Our target today is a DUF6082 family protein from Streptomyces, possibly one domain of it.

Target sequence: MNISTSILLAGVTAAAVGAARIVQETRHQRQRNETVLAGHQIEWLSQVSANADLAEMWAPVGVEARAYQEYMTANRMFCQLSLRNRLGFVTERQLPFHASALMNVEACRRYWARFAAVREEEAIGDEVAEKFNAAMHIAFHAHDQTQSASASAAR

The binder is a 64-residue minibinder made of three helices, and this is where it starts.

Starting binder: DEEKRRLRRLFVEILRELREEYRRADPDGKEFIKRIFFALFEKYGRKDIELNFIFLDFYFKFQD

The predicted pose of the binder on its target:
């Protein structure tokens, strides 16, 4: 092996080590950034939920600011549960109970009825989010069936 | 239905691409991309609640 080949091989090795270290640091930075972004989302939803002027500025035509705020309150509750699930504070076994608790809130049911299709589209390619949405769908339909049975019994 | 699903998918894809370009852009490019976001929001997010929610869900990703 001549000197030129040794220099080239050493250079390639150093570049490979440098690239591996950059990938490692990028992954750790991405994880921190994703948690921060989830916090920013929850804070933004809190602001819109509590500030009628912001809700009026963002609401589509034909949607009252209060109705929009109710949607954003529900959206925040789903985002908080989704984050706790992603971080492992709410396990897959615990998730059905928490999902059922959300669906007991009428505003959360109205949000899910209107927004579930959007959350499904946004979750494509994210297995954790897809499983979360599946658990929410199960709880939503279970609540709907319970309400239908109660209505029939009340007759 | 199918047309609404196509629109949801289209706008999620558009906003994902805008976010990726936003991340790579310099400050002038970031400002330009924010202007595109709000132009699309005014045109489409004001008229349909599902599209509105998509724009809302992506907004915080353009705020650095």
């Amino acid at each position: 092996m001549n000197i030129s080949t040794s220099i080239l091989l050493a250079g390639v090795t150093a570049a490979a080590v440098g690239a591996a270290r950059i990938v490692q640091e990028t992954r750790h930075q991405r994880q921190r950034n994703e948690t921060v972004l989830a916090g920013h989302q929850i804070e933004w939803l809190s602001q819109v939920s509590a500030n009628a002027d912001l809700a009026e500025m963002w609401a589509p035509v034909g949607v009252e600011a209060r109705a929009y705020q109710e949607y954003m309150t529900a959206n925040r509750m789903f985002c908080q549960l989704s984050l706790r699930n992603r971080l492992g504070f709410v396990t897959e076994r615990q998730l059905p109970f928490h999902a059922s608790a959300l669906m007991n809130v009428e505003a959360c049911r109205r949000y899910w009825a209107r927004f579930a299709a959007v959350r499904e589209e946004e979750a494509i390619g994210d297995e954790v989010a897809e499983k979360f949405n599946a658990a929410m769908h199960i709880a939503f339909h279970a609540h709907d069936q319970t309400q239908s049975a109660s209505a029939s019994a009340a007759r | 239905d199918e047309e609404k699903r196509r629109l949801r998918r289209l706008f999620v894809e558009i906003l994902r691409e805008l976010r990726e370009e936003y991340r790579r852009a310099d400050p002038d490019g970031k400002e330009f991309i924010k202007r595109i976001f709000f132009a699309l929001f005014e045109k489409y997010g004001r008229k349909d609640i599902e599209l509105n929610f998509i724009f809302l869900d992506f907004y915080f990703k353009f705020q650095d």

Now the site. The target offers a mostly helical surface with a greasy centre: Trp44, Trp58, Tyr68, Tyr71, Met72, Phe115 and Val118. A short loop, Ala59 to Val63, runs along one side. Charge gathers in one region, with Arg114 near the acidic pair Glu121 and Glu122. The binder's helix 3 makes most of the contacts, helix 1 faces the acidic pair, and helix 2 reaches Trp58 and the loop. Everything I report, structures and outcomes alike, is a computer estimate built on predicted interfaces; nobody has measured any of it. Each round tries one replacement on the best design so far, the current lead.

Round one is Ile54→Val, in helix 3. The predicted effect of Ile54→Val on binding, judged against the current lead, is a reduction, so the lead stays. The binder's Ile54 rests against the target's Val118. Val54 only grazes Val118 and Glu122, and in helix 1 Arg8 loses Ala117 while Arg9 loses its packing on Glu121. Valine is one carbon shorter, which probably leaves the greasy contact underfilled.

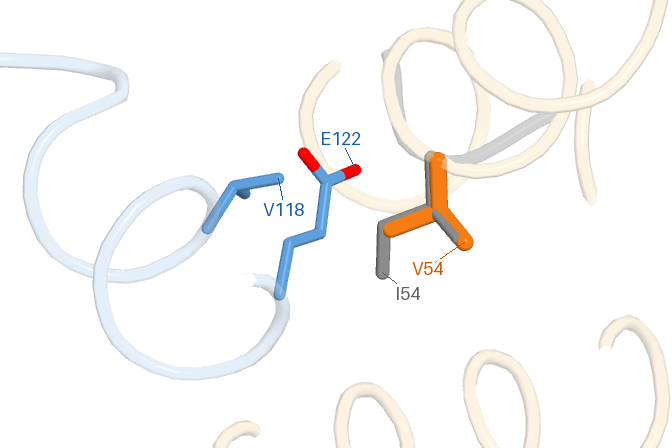
Ile54→Val, old side chain gray and new one orange, beside the target's Val118 and Glu122 in blue. Here and below, any dashes link polar atoms that lie close in one sampled model; the discussion ignores those that don't recur across predictions.

Round two is Arg9→Glu, in helix 1. Here Arg9→Glu is predicted to lower binding, and the lead is unchanged. The binder's Arg9 packs on the target's Glu121 and forms a salt bridge with it. For Glu9 the model finds no placement it can trust, so there are no new contacts to read. The likely reason is simple: an attraction between opposite charges becomes a repulsion between two acids.

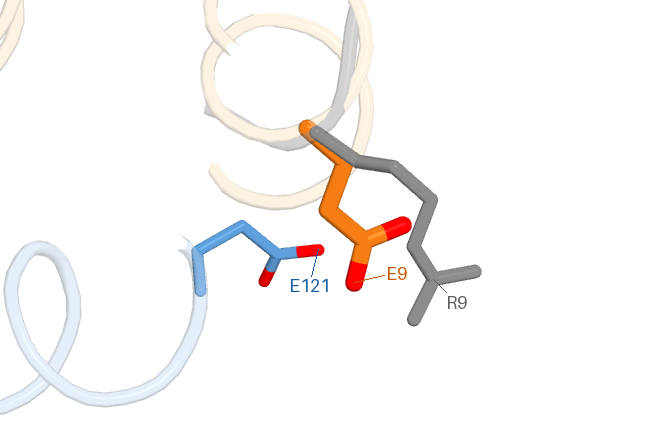
Arg9→Glu, laid onto the earlier design's pose, with the target's Glu121.

Round three is Phe55→Tyr, in helix 3. Once Phe55→Tyr is introduced, the binder becomes a weaker binder by prediction, and we keep the lead. Phe55 makes only a glancing contact with the target's Trp58, and the variant's pose is too uncertain to interpret. Tyrosine adds a polar hydroxyl, but so slight a contact doesn't really explain the loss.

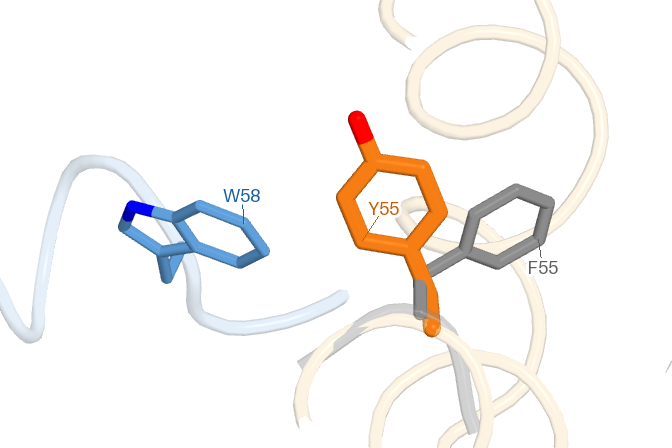
Phe55→Tyr, laid onto the earlier design's pose, with the target's Trp58.

Round four is Asp57→Glu, also in helix 3. Record for Asp57→Glu. Predicted outcome: loss of affinity. The lead stands. The binder's Asp57 packs on the target's Glu122 even though both are negative. Glu57 keeps the charge on a longer side chain, so it offers no obvious relief from that clash of like charges. The model isn't sure of the new pose, so the cause stays open.

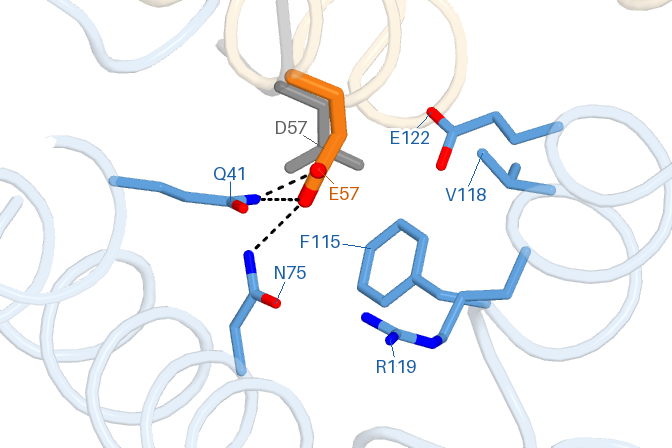
Asp57→Glu near the target's Gln41, Asn75, Phe115, Val118, Arg119 and Glu122.

Round five is Asn52→Ser, in the middle of helix 3. The Asn52→Ser variant shows much poorer predicted binding, and the lead remains. The binder's Asn52 does several jobs: its side chain hydrogen-bonds to the backbone of the target's Trp58 and to Tyr68, and it packs on Pro60 and Tyr68. No dependable pose emerges for Ser52. Serine is polar too, but shorter, and probably can't cover all of those contacts.

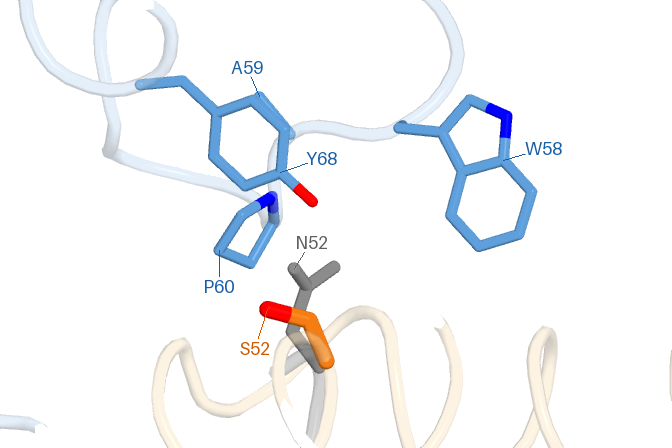
Asn52→Ser, laid onto the earlier design's pose, with the target's Trp58, Ala59, Pro60 and Tyr68.

Round six returns to position 57 with Asp57→Asn. What Asp57→Asn does to predicted binding is leave it about as it is, so the lead isn't replaced. Asn57 still packs on the target's Glu122, and now hydrogen-bonds to Glu122 and Gln41. Meanwhile the binder's Phe53 shifts, losing Tyr68 and Tyr71 and gaining Asn75 and Val118. Removing the like charge looks helpful on paper, and the changes elsewhere may offset it.

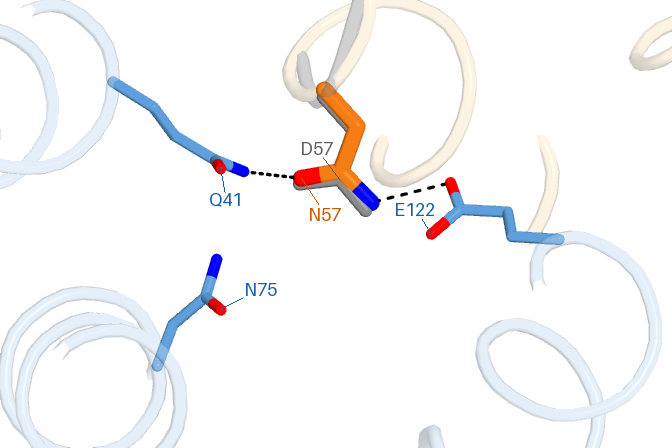
Asp57→Asn, with the old binder laid onto the new pose, near the target's Gln41, Asn75 and Glu122.

Round seven is Arg8→Val, in helix 1. The predicted effect of Arg8→Val on binding, judged against the current lead, is neutral, and the lead holds. The binder's Arg8 packs on the target's Ala117 and Val118; Val8 packs on Val118 and Glu121. Nearby, the binder's Arg5 picks up salt bridges with Glu120 and Glu121, and its Glu50 pairs with Arg114. Arg8 has been making greasy contacts rather than a charge pair, which may be why a nonpolar residue can stand in.

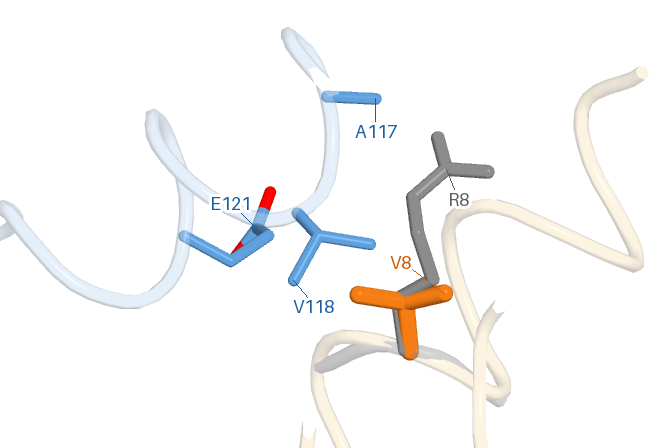
Arg8→Val, with the old binder laid onto the new pose, near the target's Ala117, Val118 and Glu121.

Round eight is Tyr59→Ile, in helix 3. Here Tyr59→Ile is predicted to lower binding, and the lead carries on. The binder's Tyr59 packs on two target tryptophans, Trp44 and Trp58. With Ile59 the model gives no pose worth reading. Isoleucine is greasy but not aromatic, so a ring against those tryptophans is probably what goes missing.

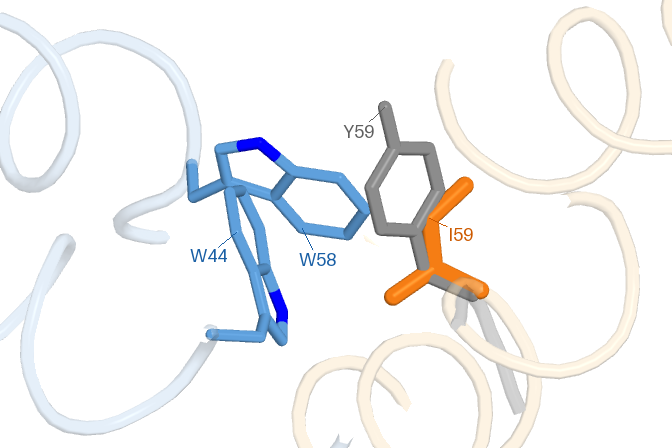
Tyr59→Ile, laid onto the earlier design's pose, with the target's Trp44 and Trp58.

Round nine is Phe41→Tyr, in helix 2. Once Phe41→Tyr is introduced, the binder becomes, in the model's estimate, a weaker binder. The lead stays put. Phe41 packs on the target's Trp58, and the placement of Tyr41 can't be relied on. The ring survives this change, so the suspect is the added hydroxyl, which may sit poorly in a greasy contact.

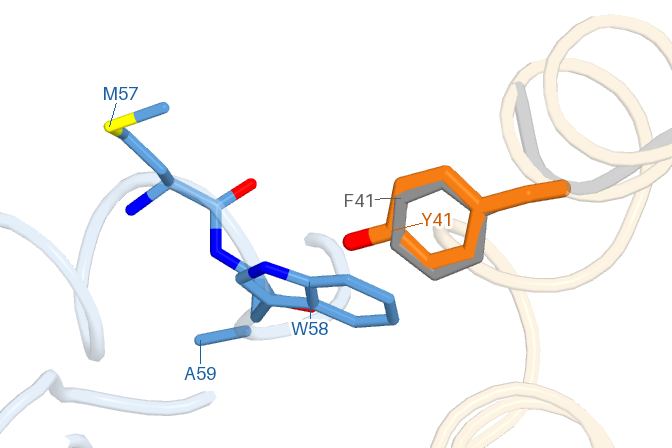
Phe41→Tyr, laid onto the earlier design's pose, with the target's Met57, Trp58 and Ala59.

Round ten is Glu50→Asp, in helix 3. Record for Glu50→Asp. Predicted outcome: no real change in affinity. The lead is kept. Both side chains pack on the target's Val118, and Asp50 adds a salt bridge with Arg114. Elsewhere, the binder's Ile49 loses Tyr71, while Phe37 gains Trp58 and Phe60 gains His40. The charge is the same on a shorter side chain, and the extra salt bridge evidently earns little in the estimate.

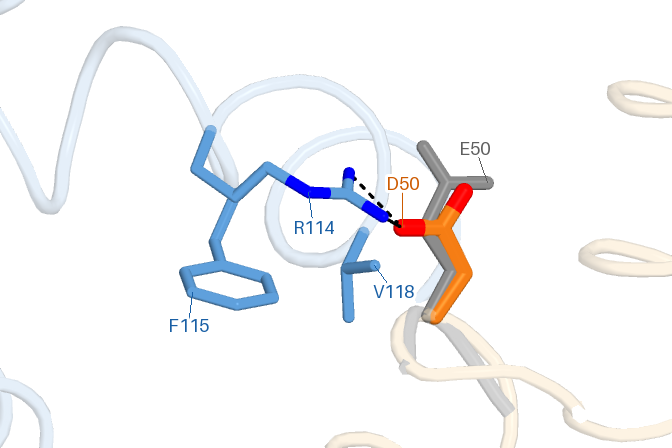
Glu50→Asp, with the old binder laid onto the new pose, near the target's Arg114, Phe115 and Val118.

Round eleven goes back to position 8 with Arg8→Phe. The Arg8→Phe variant shows essentially unchanged predicted binding, so the lead is still the lead. Phe8 keeps the target's Ala117 and Val118 and adds Glu121, while the binder's Arg5 again forms salt bridges with Glu120 and Glu121. As with valine, a greasy side chain seems to serve here about as well as arginine.

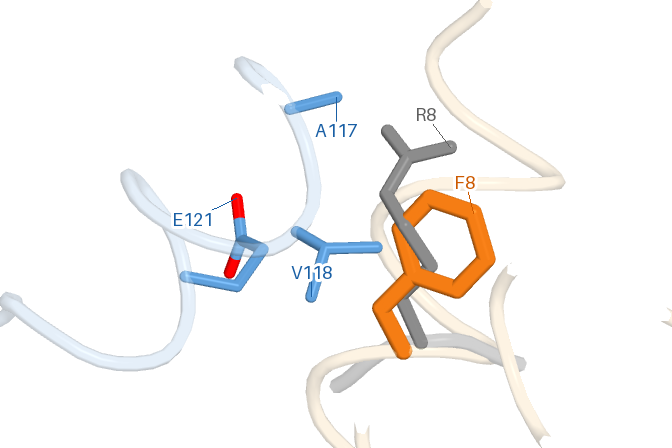
Arg8→Phe near the target's Ala117, Val118 and Glu121.

Round twelve is Phe53→Met, in helix 3. What Phe53→Met does to predicted binding is strengthen it, by a large margin, and Met53 enters the current lead. The binder's Phe53 touches five target residues: Tyr68, Tyr71, Met72, Tyr111 and Phe115. Met53 keeps only Met72 and Phe115. Around it, the binder's Ile49 trades Tyr71 for Tyr68, Leu56 gains Tyr68, and Phe60 gains His40. A shorter contact list doesn't explain a large gain; perhaps the slimmer, more flexible methionine settles more easily among these bulky residues.

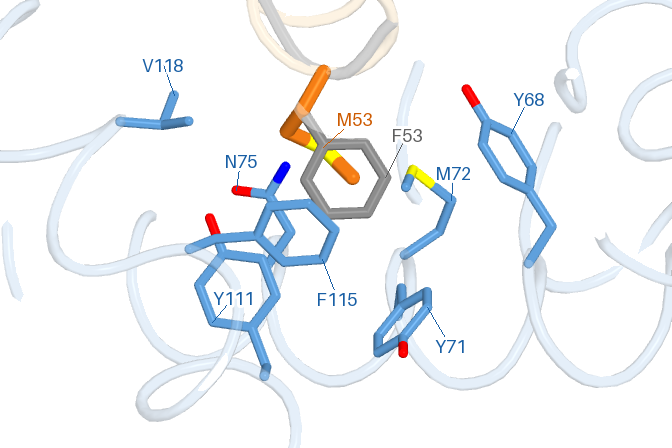
Phe53→Met near the target's Tyr68, Tyr71, Met72, Asn75, Tyr111, Phe115 and Val118.

Round thirteen, on the Met53 lead, is Asp57→Leu. The predicted effect of Asp57→Leu on binding, judged against the current lead, is a large reduction, so it isn't carried forward. In this lead, the binder's Asp57 hydrogen-bonds to the target's Asn75 and packs on Glu122. Leu57 packs on Arg119 and Glu122 with no hydrogen bond, and the binder's Arg8 loses Ala117, Val118 and Glu121. A greasy side chain is probably a poor match for such polar surroundings.

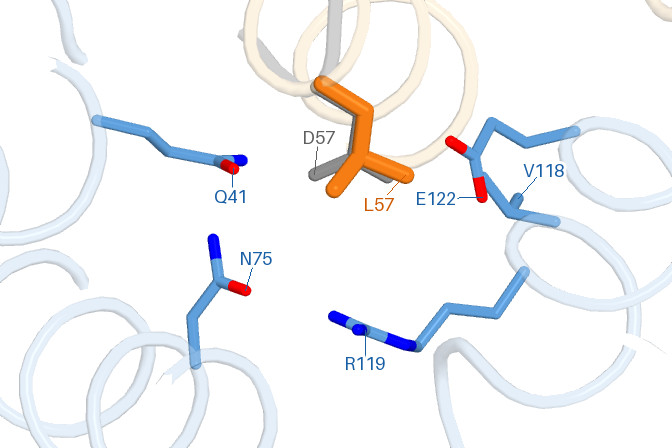
Asp57→Leu, with the old binder laid onto the new pose, near the target's Gln41, Asn75, Val118, Arg119 and Glu122.

Round fourteen revisits position 54 with Ile54→Phe. Here Ile54→Phe is predicted to lower binding sharply, and the lead is untouched. Phe54 still packs on the target's Val118 and adds Glu121 and Glu122. But the binder's Arg8 loses its contacts with Ala117, Val118 and Glu121. The bulkier ring may be crowding helix 1 away from the target.

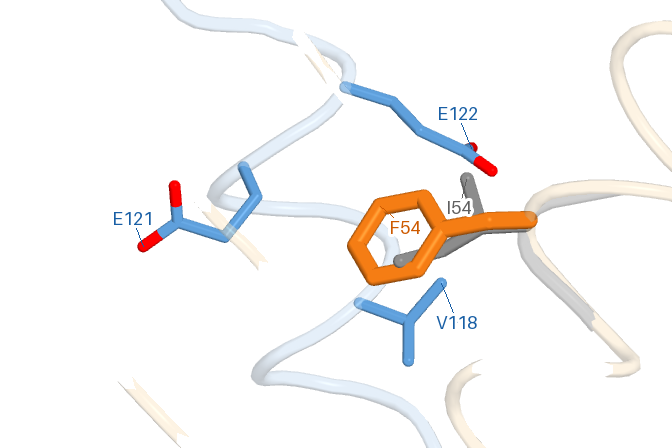
Ile54→Phe near the target's Val118, Glu121 and Glu122.

Round fifteen is Phe60→Ser, towards the end of helix 3. Once Phe60→Ser is introduced, the binder becomes a tighter binder by prediction, and Ser60 joins Met53 in the lead. The binder's Phe60 packs on the target's Leu37, His40 and Gln41; Ser60 packs on His40 and Trp44. Ile49 also loses Tyr68. The contacts don't show where the gain comes from, though a small polar side chain may suit the neighbourhood of His40 better than a large greasy one.

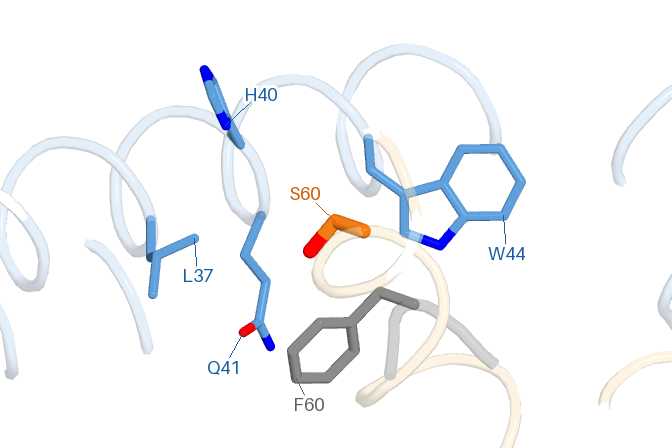
Phe60→Ser near the target's Leu37, His40, Gln41 and Trp44.

Round sixteen is Gly45→Pro, in helix 2. Record for Gly45→Pro. Predicted outcome: a large loss of affinity. The lead stays. Gly45 merely brushes the target's Pro60, and Pro45 yields no pose we can lean on. The binder's next residue, Arg46, bonds to the target's loop, so a stiff proline beside it may disturb the backbone there.

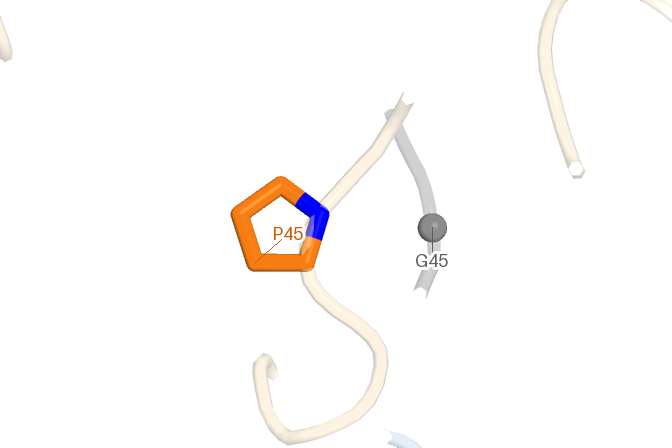
Gly45→Pro, laid onto the earlier design's pose, with no target residue close enough to be drawn.

Round seventeen is Leu10→Ile, in helix 1. The Leu10→Ile variant shows practically unchanged predicted binding, and the lead is retained. Neither side chain holds a steady contact with the target. Both are greasy and the same size, so a flat result is no surprise.

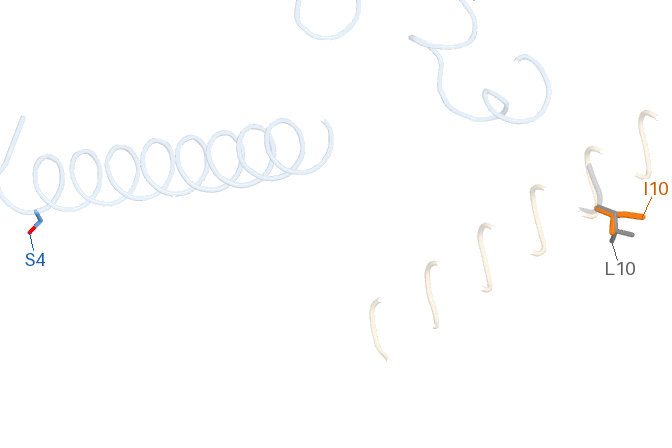
Leu10→Ile, with the target's Ser4 drawn.

Round eighteen is Ile49→Glu, at the start of helix 3. What Ile49→Glu does to predicted binding is leave it roughly as it is, so the lead doesn't change. The binder's Ile49 packs on the target's Pro60 and Phe115. Glu49 packs on Val63 and Phe115 and forms a salt bridge with Arg114. Greasy contact given up and charge pairing gained may roughly cancel.

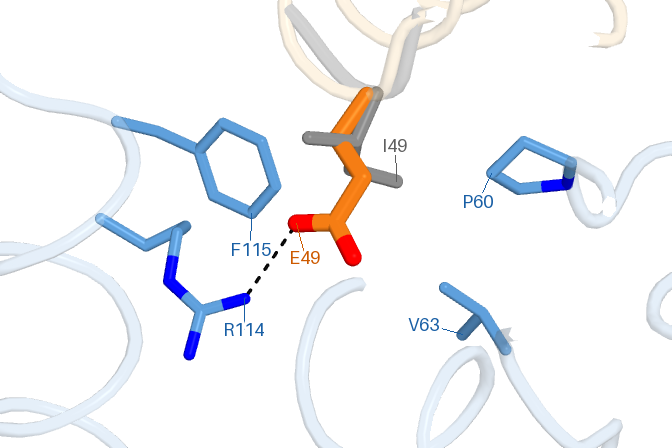
Ile49→Glu, with the old binder laid onto the new pose, near the target's Pro60, Val63, Arg114 and Phe115.

Round nineteen is Asn52→Phe. The predicted effect of Asn52→Phe on binding, judged against the current lead, is a large reduction, and the lead keeps its asparagine. The binder's Asn52 is still hydrogen-bonding to Tyr68 and to the backbone of Trp58 on the target. Phe52 gets no trustworthy pose, and its side chain can't form hydrogen bonds like these.

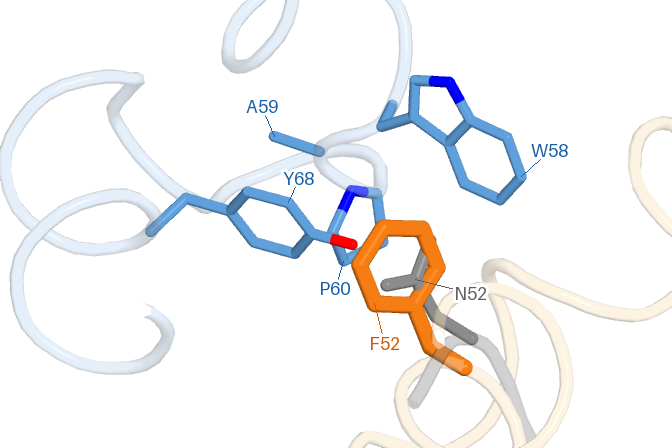
Asn52→Phe, laid onto the earlier design's pose, with the target's Trp58, Ala59, Pro60 and Tyr68.

So the best design overall is the starting binder with two replacements, Phe53→Met and Phe60→Ser, and it is predicted to bind far better than the start.

Final binder: DEEKRRLRRLFVEILRELREEYRRADPDGKEFIKRIFFALFEKYGRKDIELNMIFLDFYSKFQD

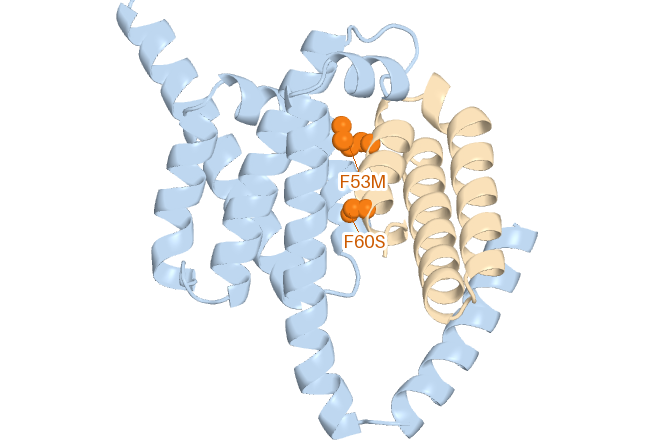
The whole final complex, target pale blue and binder pale orange, with the changed side chains at positions 53 and 60 as orange spheres.

What does this target want from a binder, then? The predictions favor asparagine at binder position 52 above all, bonded to the target's Tyr68 and the Trp58 backbone; both serine and phenylalanine cost a great deal there. They favor aromatic side chains against the target's tryptophans, with Tyr59 on Trp44 and Trp58, and a plain phenylalanine at 41 on Trp58. Position 54 wants isoleucine's size against Val118, since smaller and larger both lose. Arg9 suits the acidic Glu121, and reversing its charge is unfavorable.

Position 57 favors a short polar side chain: aspartate and asparagine come out level, while glutamate and leucine do worse. At 53, methionine is strongly preferred over phenylalanine, and at 60 serine over phenylalanine, though the contacts explain neither gain well. Positions 8, 49 and 50 look forgiving in the swaps tried, so they are reasonable places to adjust other properties. Leu56 and Arg46 also make prominent contacts, but no round tests them.

As for what to avoid, the predictions speak against acid facing Glu121, a greasy side chain at 52 or 57, extra bulk at 54, and proline at 45. They also caution against counting contacts: both gains come with smaller side chains, and several new salt bridges bring no predicted benefit.